Designing a minibinder for the Beggiatoa Holliday junction resolvase

The target is the Holliday junction resolvase from Beggiatoa.

Target sequence: MQRISQKIIGVPYGKTKDEIGQLLLRNWQNAIVEQTKNLPKIKGVCVLKLNFLLPADKFPARFPYGPDLEGLIGRVMDSLNSTIFSEVAGGHSCIMSLSVKKTKVPSDKEAGVWLEILTLDS

Starting binder sequence: NFFNNYFLSKEYLKKAAKLLKKLKKLIKHLSKKEKDEAMDYIYAVFIGMSKKAKEKALKKLEAAIKDEEGAEELVDEIIALAESEN

Modelled complex:
């Protein structure tokens, strides 16, 4: 059983159509890859927890707010499939349990995602 | 600069978006594959994680659009913007 805990620094983005948004999304995905490329590769089934740290001034304060969790999850998984899930067939399909939340933070400097992984193959 | 690479300035983003639009117009008649490749190259120029990665992407972009009218001027604008960010 192995536990990985990592804060990935950067402003999370989900789906976007405009050019500025496309640049920001690619920047976020590059940040995920760079910060996870040297983490241990997952070899089998795991439990994953994600806590998206979203800056309040870029995401509305009222419920329901900001980017959908579905989009945020998808973009993170796209990047993780090339790093920590790159050695398991089907990529992130090895996740047996996924827990996800959004948390507001004061500014871009606190933004990111807390990634926690627990492997179940012992 | 680790933190600067992850947080792009608003002014830089606005200028980069204008050049992305110019590139889309320049390559409009190219095949889908050629358009996708050129777009990937310009994204890598603007948001690559290292100077070497950005320089490699710039050379590929130049080669991909070398026959297009206005390509040289567009590449010059892209270089000027990329150097202004550091």
């Amino acid at each position: 059983m192995q536990r990985i805990s990592q804060k990935i620094i950067g402003v999370p983005y989900g789906k976007t159509k405009d050019e500025i948004g496309q640049l920001l999304l690619r920047n976020w995905q590059n940040a995920i890859v760079e910060q996870t490329k040297n983490l241990p590769k997952i070899k089998g089934v795991c439990v994953l927890k994600l806590n998206f740290l979203l800056p309040a001034d870029k995401f509305p304060a009222r419920f329901p707010y900001g980017p959908d969790l579905e989009g945020l999850i998808g973009r993170v998984m796209d990047s993780l499939n090339s790093t920590i899930f790159s050695e398991v067939a089907g990529g992130h399909s090895c996740i047996m349990s996924l827990s996800v939340k959004k948390t507001k933070v004061p500014s871009d400097k606190e933004a990111g995602v807390w990634l926690e992984i627990l492997t179940l193959d012992s | 600069n680790f933190f600067n690479n992850y947080f792009l300035s608003k002014e830089y983003l606005k200028k980069a978006a204008k050049l992305l639009k110019k590139l889309k117009k320049l390559i409009k008649h190219l095949s889908k594959k050629e358009k996708d490749e050129a777009m990937d190259y310009i994204y890598a120029v603007f948001i690559g994680m290292s100077k070497k990665a950005k320089e490699k992407a710039l050379k590929k972009l130049e080669a991909a659009i070398k026959d297009e009218e206005g390509a040289e001027e567009l590449v010059d604008e892209i270089i000027a913007l990329a150097e202004s960010e550091n």

Every structure and effect on binding described here is a computational prediction, plausible but never measured.

True or false: the variant with A16->G, L19->A and Y43->F is predicted to bind less tightly than the starting design. True, far less tightly, so the starting design stays. Binder Y43 originally hydrogen-bonds to target Q22 and rests against Q22, L23 and R26. Binder A16 grazes target L23, while binder L19 has no lasting contact. The variant cannot be placed reliably on the target, and no single replacement can be blamed.

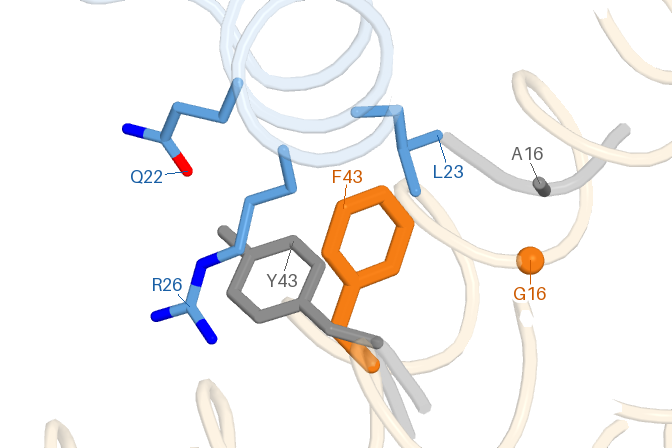
Y43->F and A16->G on the earlier pose near target Q22, L23 and R26, with old side chains gray, new ones orange and target residues blue. Each close-up shows one of several predicted models, with close polar atoms joined by dashes; some don't hold up in repeat predictions, and the text doesn't count them.

Could I47->V weaken the modelled interaction? Unlikely; it should strengthen it, and this variant becomes the best design so far. In the binder's second helix, I47 lies against target R26 and N27. The shorter valine meets target L23 and R26, keeping the backbone hydrogen bond to N30, and binder K24 now nestles against target E19. Trimming the side chain may let the helices settle more snugly.

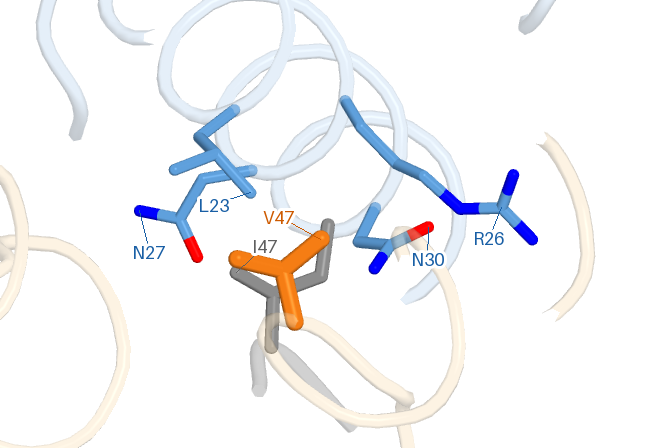
I47->V beside target L23, R26, N27 and N30.

Y43->F on its own: good idea or bad idea for binding? Bad idea; predicted binding drops sharply, and the variant is discarded. Binder Y43 leans on target Q22, L23 and R26, and without its hydroxyl no dependable binding arrangement emerges. The tyrosine shows no hydrogen bond to the target in the best design so far, so the contacts do not explain a loss this large.

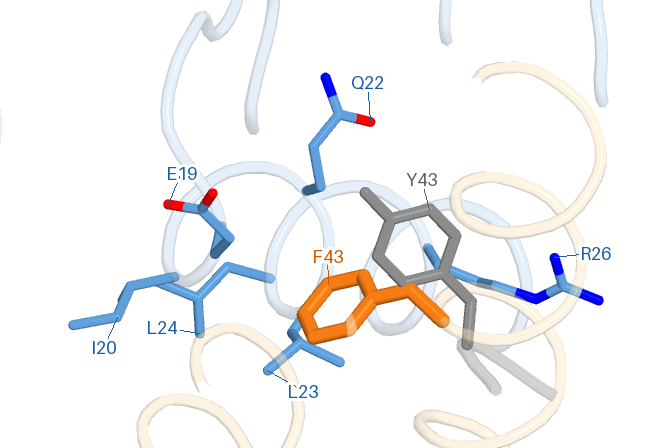
Y43->F overlaid on the earlier pose, near target Q22, L23 and R26.

True or false: combining F2->Y, Y6->E and M49->D lowers predicted affinity relative to the best design so far. True, by a wide margin, and none is kept. Binder F2 has no steady partner, but binder Y6 covers target A31 and Q35 and makes a backbone hydrogen bond to N27. Binder M49 touches target N30 and V33. The variant has no trustworthy placement, perhaps because charged carboxylates are poor substitutes for a ring and a greasy chain.

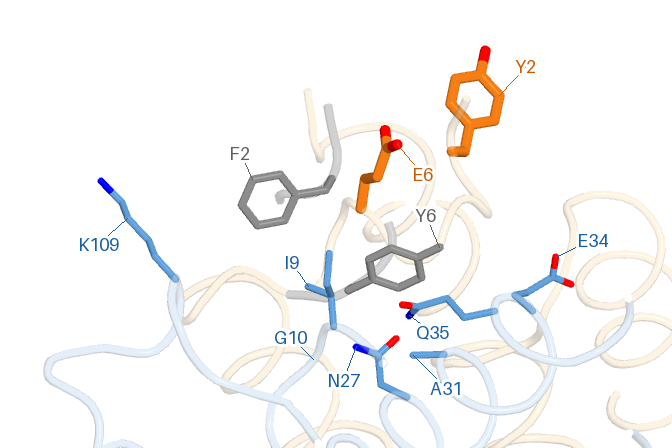
Y6->E and F2->Y on the earlier pose, near target I9, N27, A31 and Q35.

Could K14->I loosen the binder's hold? Probably not; predicted binding stays similar, and the replacement is not adopted. Neither lysine nor isoleucine at this spot in the binder's first helix makes lasting contact with the target, which may be why losing the charge matters little.

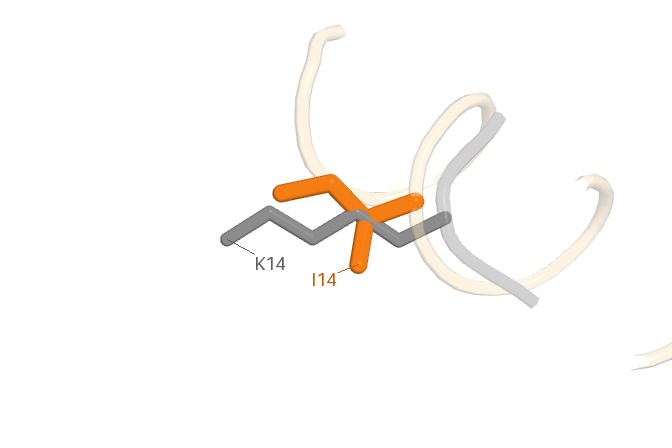
K14->I, with no target residue close enough to draw.

How about Y6->Q, D40->S and V47->D together: good or bad for binding? Bad; computed affinity falls steeply, and all are dropped. Beforehand, binder Y6 sits on target A31 and Q35, binder D40 forms a salt bridge with target R26, and binder V47 fits against target L23 and R26. Afterward, the binder's position is uncertain. Losing the ring, removing the salt bridge and putting a charge beside a leucine could each contribute.

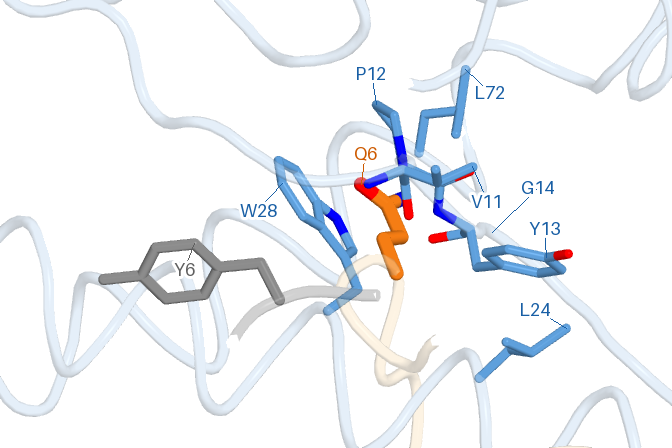
Y6->Q on the earlier pose, with target residues including V11, Y13, L24 and W28.

True or false: the L13->F variant is expected to bind less tightly than the best design so far. True, so leucine stays. Binder L13 tucks against the hydrophobic target residues I20, L23 and L24. Phenylalanine keeps these and reaches N27, and binder Y6 gains target E34. However, binder L8 loses target N27 and binder V47 loses target L23. The larger ring seems to fit at the expense of its neighbors.

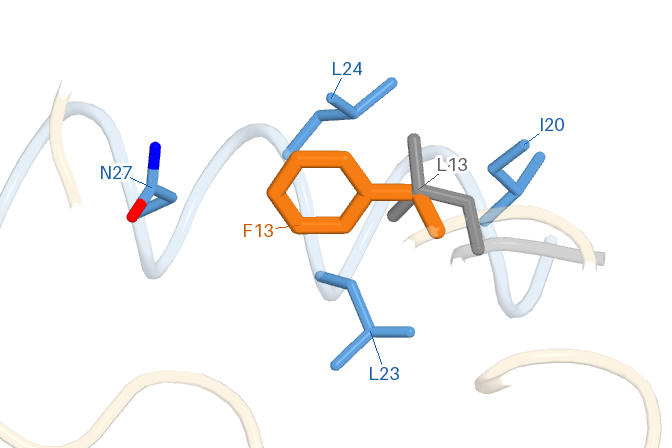
L13->F among target I20, L23, L24 and N27.

Could M49->D weaken the interaction? Yes, it is predicted to, and it is not retained. In the loop after the binder's second helix, M49 lies against target N30 and V33. Aspartate gives up that packing and brings a negative charge close to target E34, so repulsion probably adds to the cost.

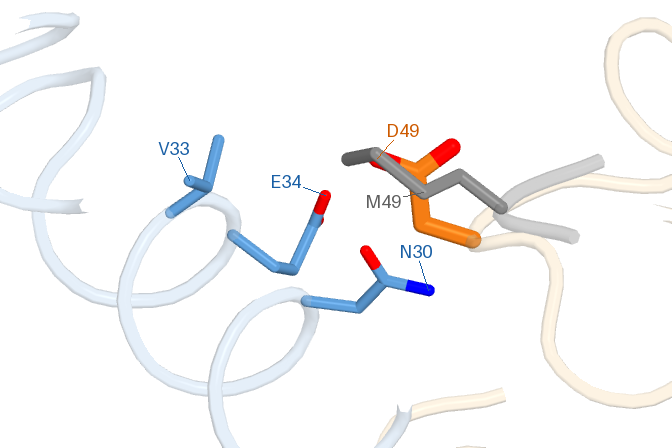
M49->D near target N30, V33 and E34.

Y6->W, L8->S and Y43->T: a good or a bad move for binding? A bad one; modelled binding is much weaker, and the variant is set aside. The original residues all touch the target: binder Y6 at target N27, A31 and Q35, binder L8 at target N27, and binder Y43 at target Q22, L23 and R26. No convincing complex is found for the variant. Serine and threonine may leave gaps, or tryptophan may crowd its site, but these effects cannot be separated.

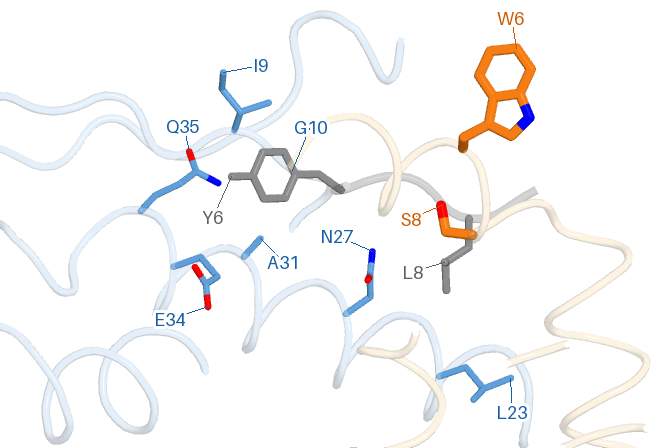
Y6->W and L8->S on the earlier pose, near target N27, A31 and Q35.

True or false: L20->R reduces computed affinity. True, and greatly, so leucine remains. Binder L20 rests on target E19 and L23, whereas the arginine variant finds no reliable fit. Although the target's glutamate might seem to invite a positive charge, this position apparently needs a nonpolar side chain against target L23.

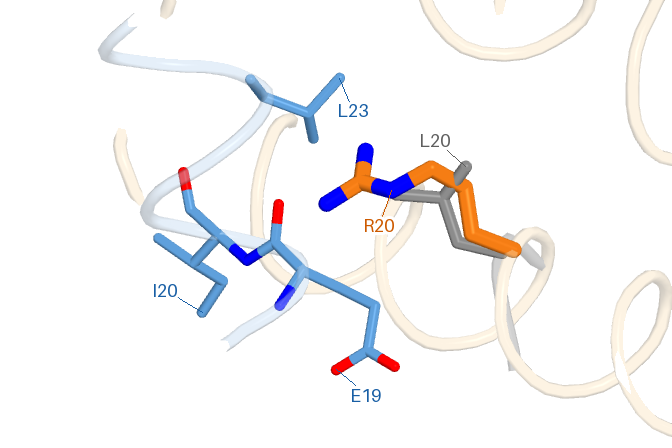
L20->R on the earlier pose beside target E19, I20 and L23.

Could L13->W, K24->R and V47->L together weaken binding? Yes, severely in the prediction, and none carries forward. Binder L13 and V47 both touch target L23, and binder K24 forms a salt bridge with target E19. Each replacement keeps the broad chemistry but adds bulk, and the variant's placement becomes doubtful. Crowding would fit the earlier results at binder positions 13 and 47, though the individual effects are unknown.

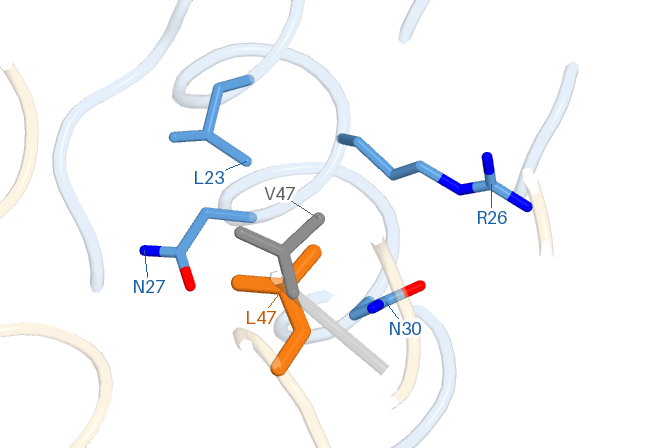
V47->L near target L23, R26, N27 and N30.

What about Y43->F, F46->L and E83->K: good idea or bad? Good idea; predicted affinity rises, and all three join V47 in the best design so far. Binder F43 lies against target Q22, L23 and R26 as tyrosine does, and the smaller binder L46 still meets target L23. Binder position 83 has no steady contact either way. Elsewhere, binder A17 picks up target E19, and binder K24 trades its packing against E19 for a hydrogen bond to target Q22. Binder L13 loses target I20, and binder L20 loses target L23.

Since Y43->F alone fares very poorly, its effect evidently depends on the accompanying replacements. Leucine one helical turn away may give the ring room to settle, but no variant separates F46->L from E83->K.

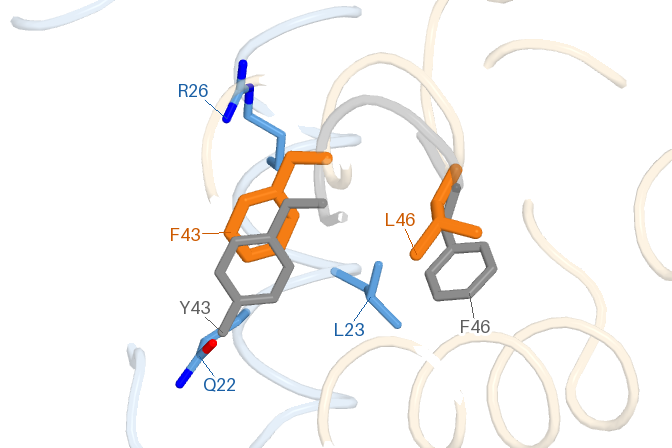
Y43->F and F46->L beside target Q22, L23 and R26.

True or false: the variant with F43->Y, V47->I and M49->E has weaker predicted binding than the best design so far. True, and it is passed over. Binder Y43 keeps the ring's partners, while binder I47 exchanges target L23 for N27 and loses the backbone hydrogen bond to N30. Binder position 49 leaves target N30 and sets its new negative charge against target E34. Binder L20 regains target L23, but the lost bond and the repulsion may outweigh that.

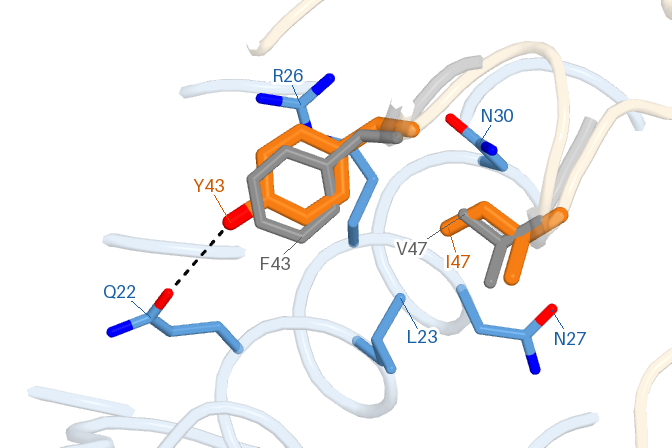
V47->I and F43->Y with target Q22, L23, R26, N27 and N30.

Could N5->F, F7->N and A17->F weaken the interaction? Yes, a large loss is expected, and the variant is dropped. Binder N5 only brushes target N27, but binder F7 spreads over target I9, G10, V11 and D108, and binder A17 sits against target E19 and I20. The variant yields no credible bound structure. Removing the ring from position 7 and forcing one into position 17 are both plausible causes.

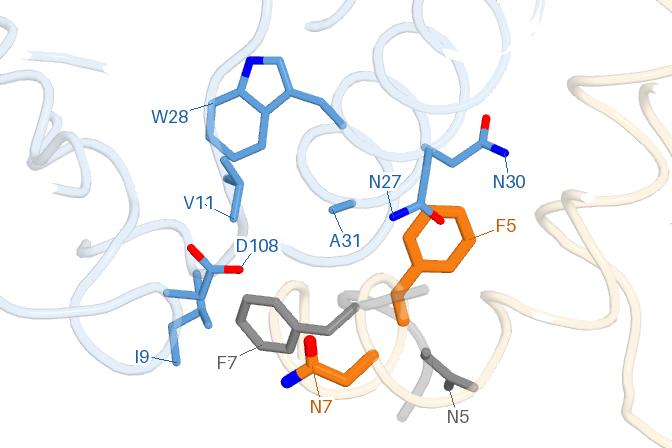
F7->N and N5->F on the earlier pose, near target I9, V11, N27 and D108.

And A57->G: good or bad for binding? Good; computed affinity rises, making this the best design so far. Neither alanine nor glycine at this site in the binder's third helix steadily touches the target, yet binder M49 gains contact with target N27 and A31. Removing the methyl group may let the loop carrying M49 shift, although the contacts do not show how.

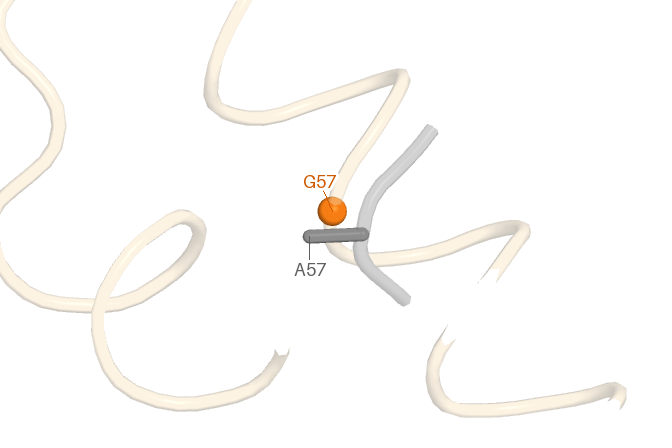
A57->G, with no target residue near enough to show.

True or false: L30->K makes modelled binding weaker. False; it is roughly equal, and the best design so far keeps its leucine. This binder loop position has no consistent target partner with either side chain, so the added charge presumably has little to act on.

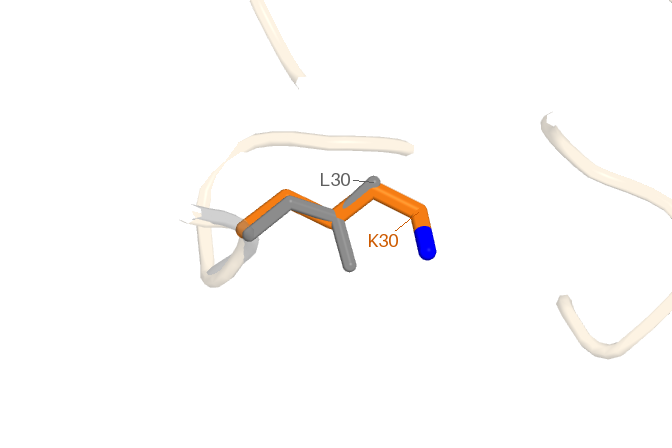
L30->K, with no target residue within drawing range.

Could M49->E by itself weaken the interaction? Yes, the prediction is for weaker binding, and methionine stays. Binder M49 now stretches across target N27, N30, A31 and E34. Glutamate rests only on N30 and puts its charge near E34. Binder V47 also loses target N27, while binder A17 gains target I20. As with aspartate, reduced packing and repulsion between acids are the likely reasons.

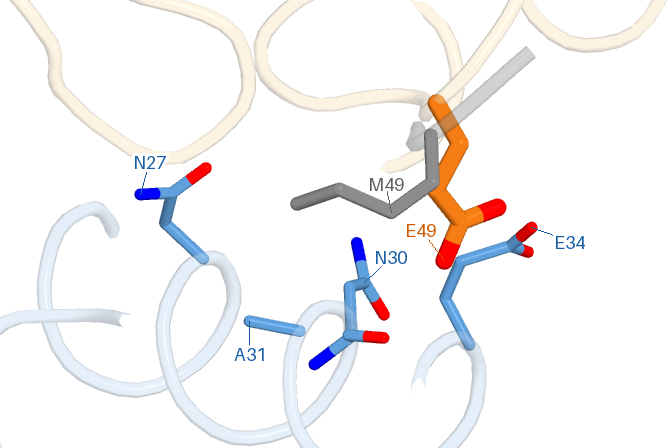
M49->E near target N27, N30, A31 and E34.

K21->R: good idea or bad idea for binding? Bad idea; expected affinity drops, so lysine is retained. Binder K21 lies along target E19, but arginine holds no steady contact despite having the same charge. Binder L13 and A16 both lose target L23, binder A17 shifts from target E19 to I20, and binder K24 gains packing against target E19. Arginine's broader tip may disturb how the first helix sits.

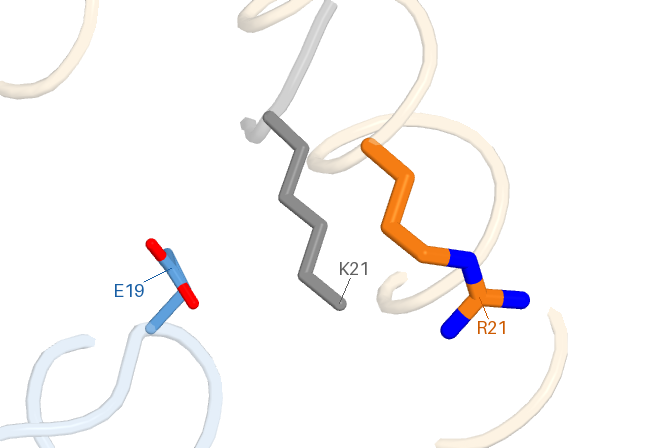
K21->R beside target E19.

The best design overall carries Y43->F, F46->L, I47->V, A57->G and E83->K. It is predicted to bind far better than the starting design, and its interface is modelled with confidence.

Final binder sequence: NFFNNYFLSKEYLKKAAKLLKKLKKLIKHLSKKEKDEAMDYIFAVLVGMSKKAKEKGLKKLEAAIKDEEGAEELVDEIIALAKSEN

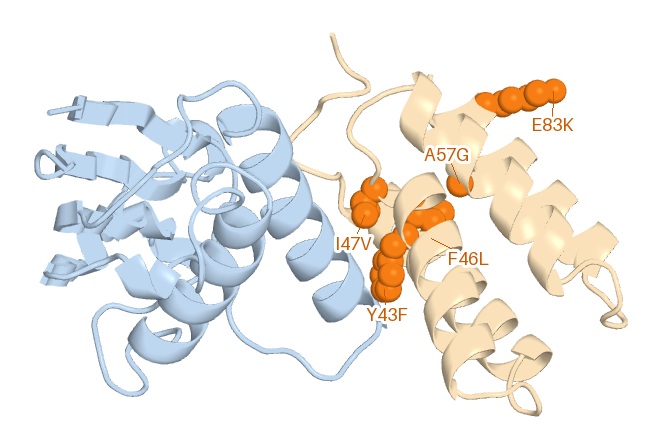
The whole final complex, with the target pale blue, the binder pale orange and side chains that differ from the start as orange spheres.

So what does this target want from a binder? The predictions favor a closely fitted hydrophobic surface around target L23, supplied by binder L13, A16, L20, F43 and L46, with V47 alongside on target R26 and N27. Modest size suits this patch: leucine does better than phenylalanine at binder position 13, and valine better than isoleucine at 47. Position 43 is aromatic in every leading design, with phenylalanine favored only in the company of L46 and K83.

Around that patch, the favored design pairs binder K24 with target E19 and Q22, and binder D40 with target R26, while binder A17 and K21 rest against target E19. In the binder's loops, aromatic Y6 and F7 cover the region around target I9, binder L8 meets target N27, and the uncharged binder M49 spans the target helix from N27 to E34. The support for binder Y6, F7, L8, A17, K24 and D40 is less direct, since they are replaced only in combinations. Glycine is favored at binder position 57 even without steady target contact.

The predictions argue against an acid at binder position 49, arginine at 20 or 21, and extra bulk at 13 or 47. They also favor judging replacements in context, because one that is costly alone can belong to a better combination.